The starting design is a helical minibinder of 83 residues, modelled against transcription elongation factor GreA from a Spirochaetota bacterium.

Target sequence: MSGVMILADGLKRLKALVNLLRANRKTDKAAALASRVSFLEAQERSGSKLPRVWPNSYVTVKNLDSGETYGYKLVFPNEADGGKGNISLLTPLGMALIGRERGESFVYNSPGGLVRMVLLDLSNED

Starting binder sequence: MSEEKNGFSEELLKEFEELVKQYPDVWNDLDDEEREMILRLVKILREAKKKGLSAKEVKNELAKYYSPEDVEIFLKKVKKLKQ

The binder sits mainly on its third and fourth helices. In helix 3, N60 hydrogen-bonds to the backbone of target G82, and A63 makes a backbone hydrogen bond with target S88. In helix 4, P68 and E69 lie against target Y72 and Y70, while D70 hydrogen-bonds to target Y108 and S110. Binder M37, Y66, I73, F74 and K77 gather around target P111 and G112.

All structures and binding effects here come from computation, and none is an experimental finding. Each candidate mutates the running best, initially the starting design, and is compared with it.

## Candidate 1

What does F74E do to binding?

Prediction: Binding is weaker, and the candidate is dropped. Binder F74 covers target P111 and G112, whereas the mutant has no reliable pose. Proline and glycine offer no countercharge, so glutamate is probably a poor substitute for the ring.

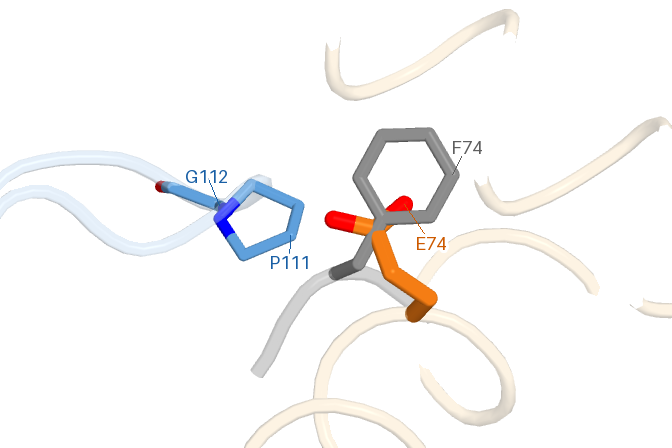
F74E beside target P111 and G112, with the old side chain gray, the new one orange and target residues blue. Only one of the repeated predictions is pictured each time, with dashes for its possible hydrogen bonds; the description keeps to bonds found in a majority of the models.

## Candidate 2

How does I73L compare?

Prediction: Affinity is about the same, so the running best stands. Binder I73 packs against target G112 and V115, which leucine only grazes, and binder D70 loses its hydrogen bond to target S110. These losses carry no evident cost.

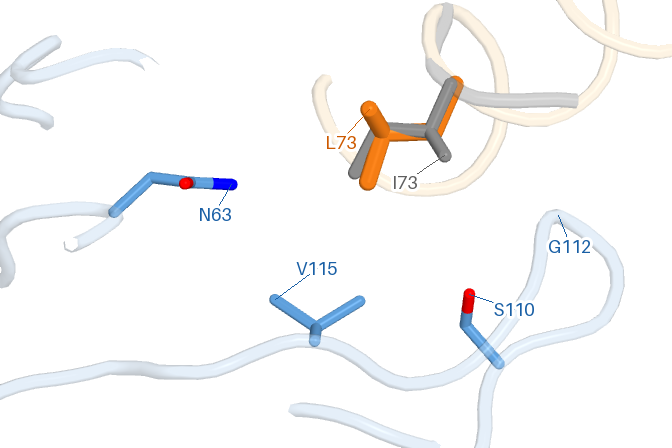
I73L with target N63, S110, G112 and V115.

## Candidate 3

What follows from N6T+F8I+E33I?

Prediction: The effect is negative, and the set is discarded. None of these binder residues, two in the N-terminal loop and one in helix 2, has a steady target contact beforehand, yet the model cannot place the mutant with confidence. The contacts do not explain why.

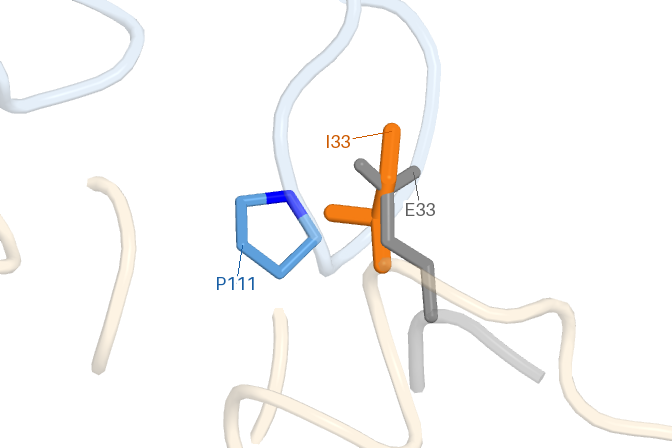
E33I near target P111.

## Candidate 4

What happens with A63L?

Prediction: Affinity is lower, so alanine stays. Binder A63 bonds to target S88 through its backbone, which requires the chains to come close. Leucine may crowd that approach, though its pose is too uncertain to show this.

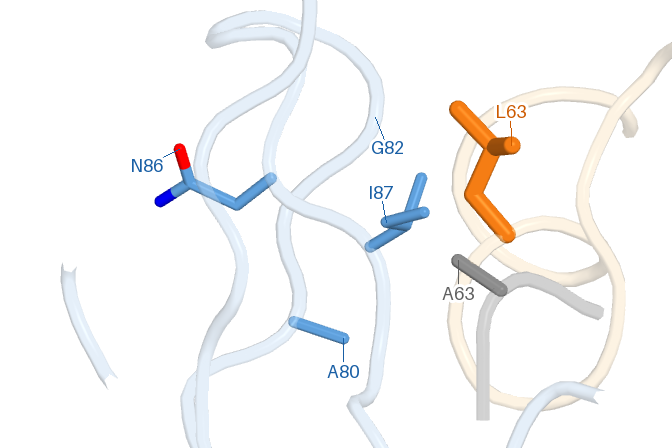
A63L with target A80, G82, N86 and I87.

## Candidate 5

Where does E69Y leave the design?

Prediction: It is roughly level by the score and is not adopted. Binder E69 packs against target Y70. Tyrosine keeps that contact, reaches target V115 and M117, and hydrogen-bonds to target N63. The site has room for a ring, but the extra contacts bring no clear gain.

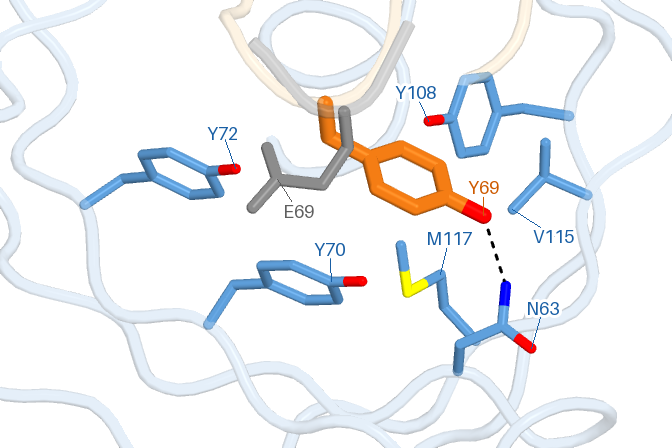
E69Y among target N63, Y70, Y72, Y108, V115 and M117.

## Candidate 6

How does Y65I+Y66L+D70L fare?

Prediction: The combination is computed to be unfavorable and is left behind. In the running best, Y65 brushes target T91 and P92, Y66 rests on target P111, and D70 hydrogen-bonds to target Y108 and S110. The mutant finds no dependable pose. Leucine cannot make aspartate's side-chain bonds, but losing either tyrosine could also matter.

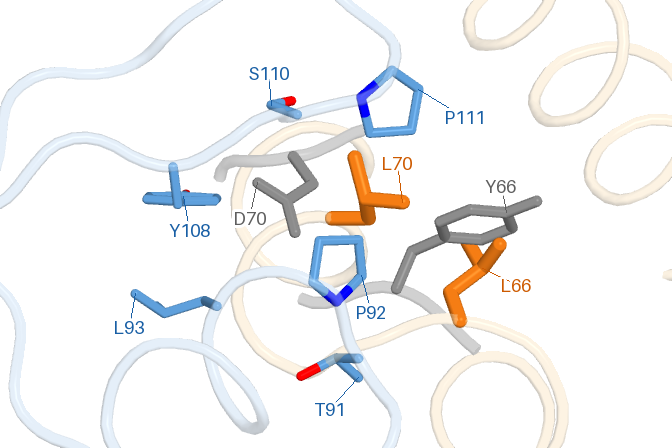
D70L and Y66L laid onto the earlier pose, with target T91, P92, L93, Y108, S110 and P111.

## Candidate 7

And K59V+S67L+F74M?

Prediction: Binding is weaker, and none of the three is kept. Binder K59 skims target G82, S67 meets target L93, and F74 covers target P111 and G112. After mutation the placement is uncertain. Crowding at 67 or loss of the ring at 74 could be responsible.

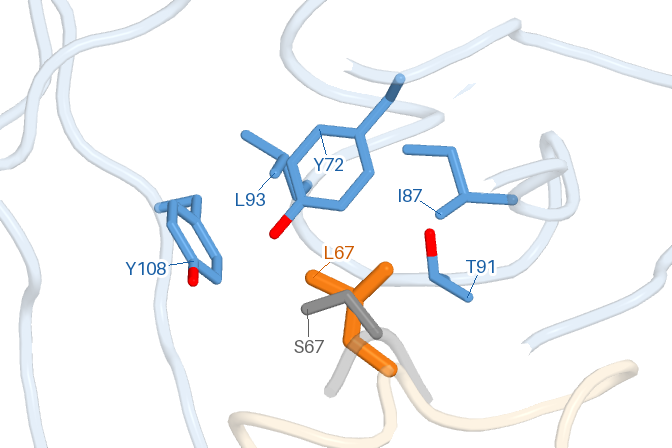
S67L with target Y72, I87, T91, L93 and Y108.

## Candidate 8

What comes of A55V+N60D+E69Q?

Prediction: Affinity hardly changes, and the running best remains. Binder position 55 stays out of steady contact. D60 keeps the bond to target G82 but brings a negative charge beside target D81, which gains a salt bridge with binder K56. Q69 adds packing on target M117 and a hydrogen bond to target Y108, while binder D70 loses its bond to target S110. Gains and losses may cancel.

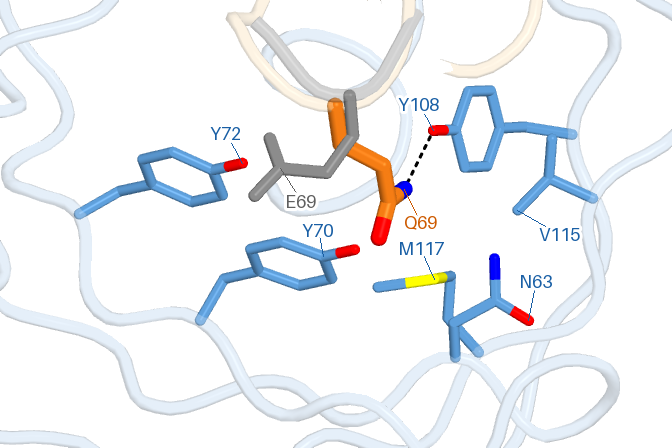
E69Q with target N63, Y70, Y72, Y108, V115 and M117.

## Candidate 9

What is the effect of K56G+A63G+F74I?

Prediction: The candidate is inferior by the score and is set aside. Binder K56 has no steady contact to lose, but A63 adjoins target S88 and F74 covers target P111 and G112. No trustworthy pose emerges. Two glycines could loosen helix 3, and the ring at 74 is gone again, so the cause cannot be singled out.

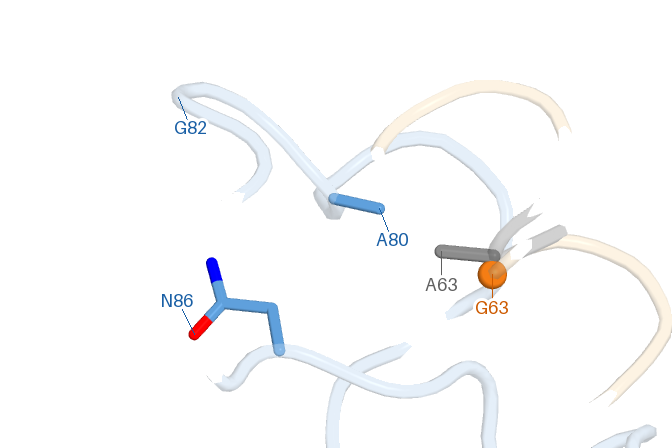
A63G near target A80, G82 and N86.

## Candidate 10

What does N6T+M37A+E69Q bring?

Prediction: Affinity is far higher, and this becomes the running best. Binder T6, like the asparagine before it, has no steady target contact. In helix 2, A37 still touches target P111 with a smaller side chain, and Q69 packs on target M117 as well as Y70. Binder D70 trades its hydrogen bond to target S110 for packing on S110 and Y108. Less bulk at 37 or a neutral amide at 69 may help, but no mutation is isolated.

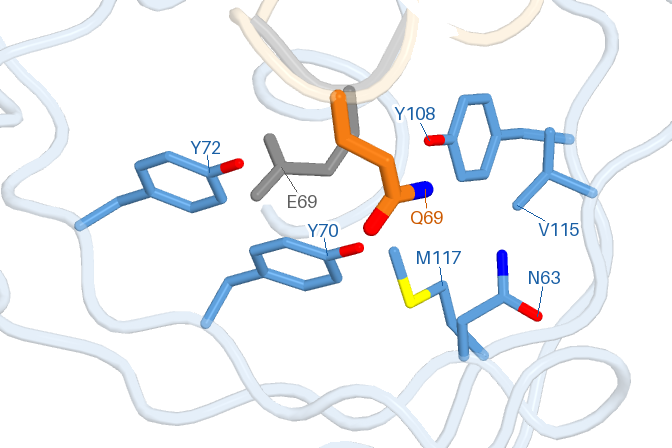
E69Q amid target N63, Y70, Y72, Y108, V115 and M117.

## Candidate 11

How does K64L affect binding?

Prediction: The effect is negative, so lysine stays. Binder K64, in helix 3, lightly touches target P77, A80, S88 and T91, while leucine settles against P77. Elsewhere, binder E36 loses a salt bridge with target K26, and binder I73 leaves target G112, although binder R40 also moves away from the like-charged K26. The local packing may come at the price of a shifted fit.

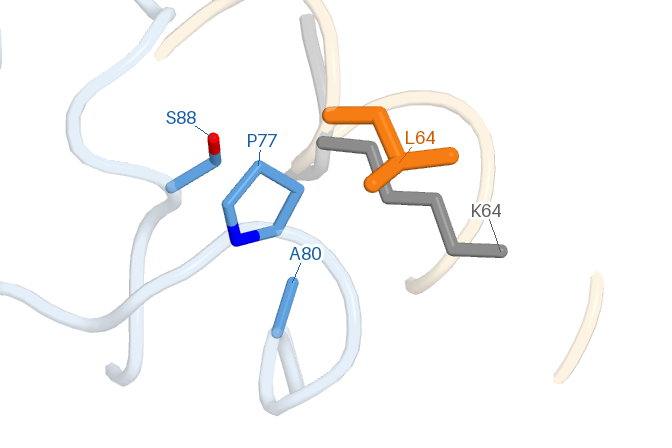
K64L with target P77, A80 and S88.

## Candidate 12

What about N60F+Y65E+Q69R?

Prediction: Binding is much weaker, and the set is rejected. Binder N60 packs on target D81 and bonds to G82, Y65 brushes target T91 and P92, and Q69 lies on target Y70 and M117. The mutant cannot be placed reliably. Phenylalanine has no polar group to offer, and two new charges arrive with it, so any of the three could contribute.

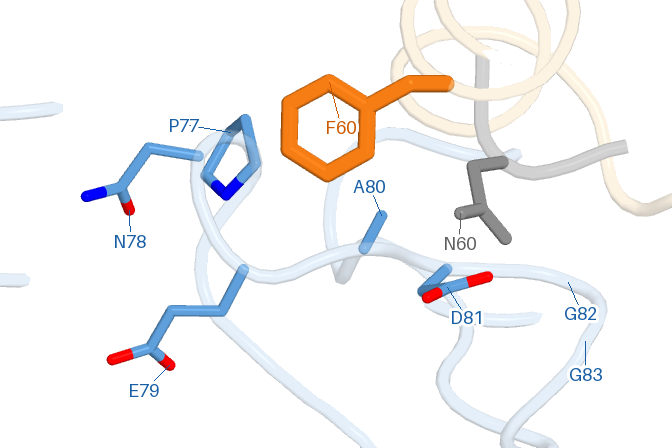
N60F beside the target stretch from P77 to G83.

## Candidate 13

How does Q69H measure up?

Prediction: Affinity is lower, and glutamine is retained. Histidine preserves the packing on target Y70 and M117 and adds hydrogen bonds to target N63, Y70 and Y72, the last through its backbone. The contacts do not account for the decline, a reminder that more modelled bonds need not mean a better design.

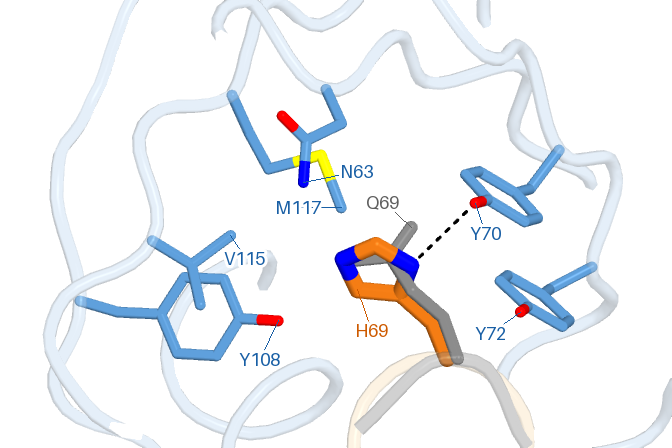
Q69H with target N63, Y70, Y72, Y108, V115 and M117.

## Candidate 14

What does E4I change?

Prediction: Binding is much stronger, making this the running best. E4, in the binder's N-terminal loop, has no steady contact, whereas isoleucine packs on target T69 and Y70. Neighboring binder K5 gains a salt bridge with target E68, a backbone hydrogen bond with T69 and packing on Y70. Replacing an acid near target E68 with a branched hydrophobic residue plausibly lets the loop lie along this strand. That seems to outweigh lost contacts from binder E36, D70 and F74 to target K26, S110 and G112, respectively.

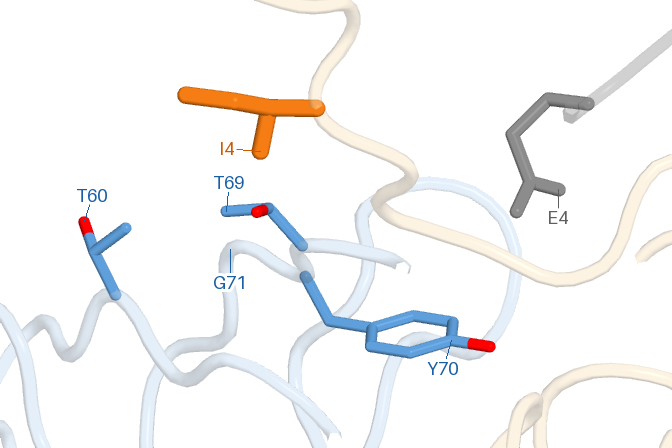
E4I, with the old binder laid onto the new pose, beside target T60, T69, Y70 and G71.

## Candidate 15

What results from F8I+L45I+I73L?

Prediction: The set is computed to be highly unfavorable and is not kept. Binder F8 now packs on target G82 and shares a backbone hydrogen bond with it, and isoleucine keeps only the bond. Position 45, in helix 2, has no steady contact either way. L73 only grazes target N63 and V115, and binder A63 loses its packing on target I87. Since I73L alone was neutral earlier, suspicion leans toward the other two.

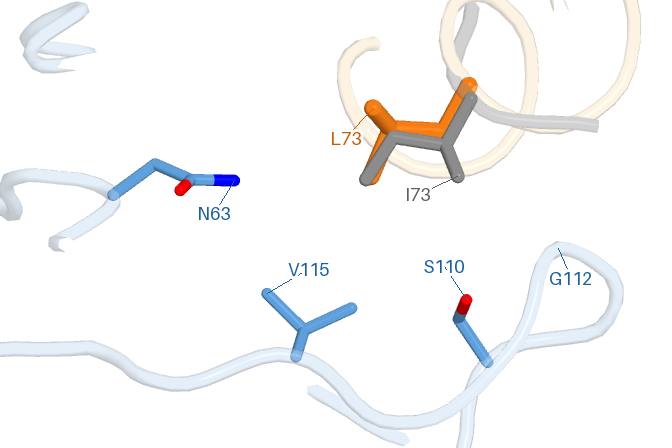
I73L near target N63, S110, G112 and V115.

## Candidate 16

What does E33I do alone?

Prediction: There is no appreciable effect, and the running best is unchanged. Binder E33 has no steady contact, and isoleucine merely skims target P111. The position seems too peripheral for a hydrophobic side chain to matter.

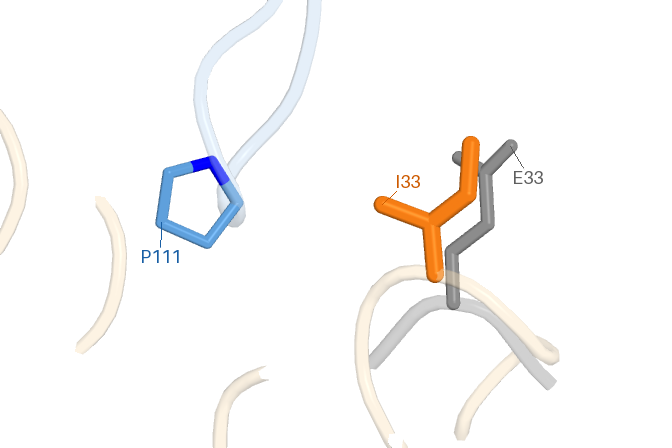
E33I beside target P111.

## Candidate 17

And F8I alone?

Prediction: Affinity is far lower, so phenylalanine stays. Binder F8 lies against target G82, while the mutant has no convincing pose. A flat ring may suit the exposed backbone of a glycine, or support the binder's own fold. This mutation could also explain the decline of both combinations that contain it.

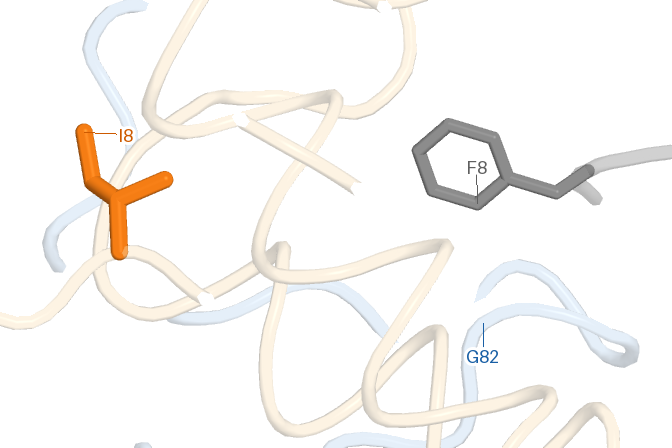
F8I laid onto the earlier pose, next to target G82.

## Candidate 18

What does P68E do?

Prediction: The candidate is far inferior by the score and is dropped. Binder P68, at the start of helix 4, packs against target Y72, and with glutamate the binding pose is in doubt. Proline's rigid ring probably both fits the tyrosine and shapes the start of the helix, roles that a flexible acid may fill poorly.

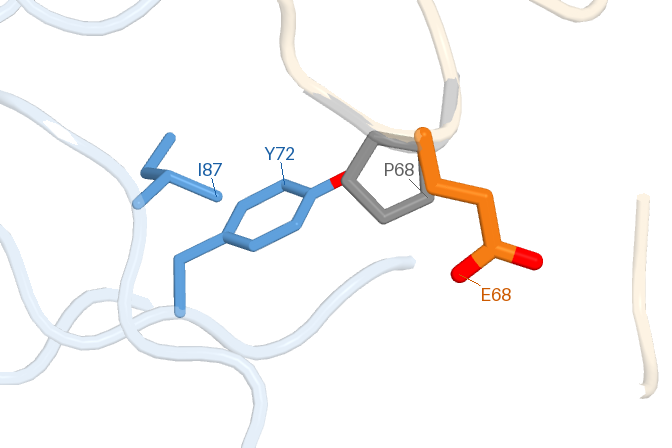
P68E with target Y72 and I87.

## What the predictions favor

The overall best is candidate 14, carrying E4I+N6T+M37A+E69Q. Its predicted binding is far stronger than that of the start, and its interface is modelled with confidence.

Final binder sequence: MSEIKTGFSEELLKEFEELVKQYPDVWNDLDDEEREAILRLVKILREAKKKGLSAKEVKNELAKYYSPQDVEIFLKKVKKLKQ

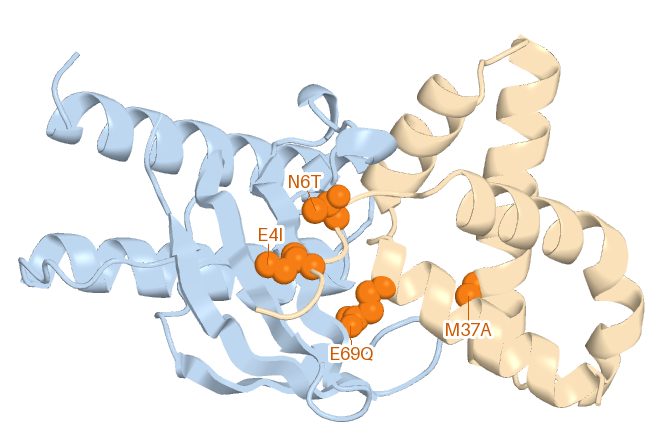
The final complex, with the target pale blue, the binder pale orange and side chains that differ from the start as orange spheres.

The predictions favor a binder loop lying along target E68 to G71, with hydrophobic I4 against target T69 and Y70 and positive K5 paired with target E68. They also favor aromatic F8 over target G82. In helix 3, the best design places K56 opposite target D81, polar N60 at target G82, and small A63 beside target I87 and S88.

In helix 4, the favored residues are proline at 68 against target Y72 and glutamine at 69, which hydrogen-bonds to target N63 and Y108 in the final model. Binder D70 also bonds to target Y108, while binder A37, Y66 and F74 cover target P111. The individual worth of T6 and A37 is untested.

The models argue against glutamate at binder positions 4, 68 and 74, leucine at 63 and 64, isoleucine at 8, and histidine in place of Q69.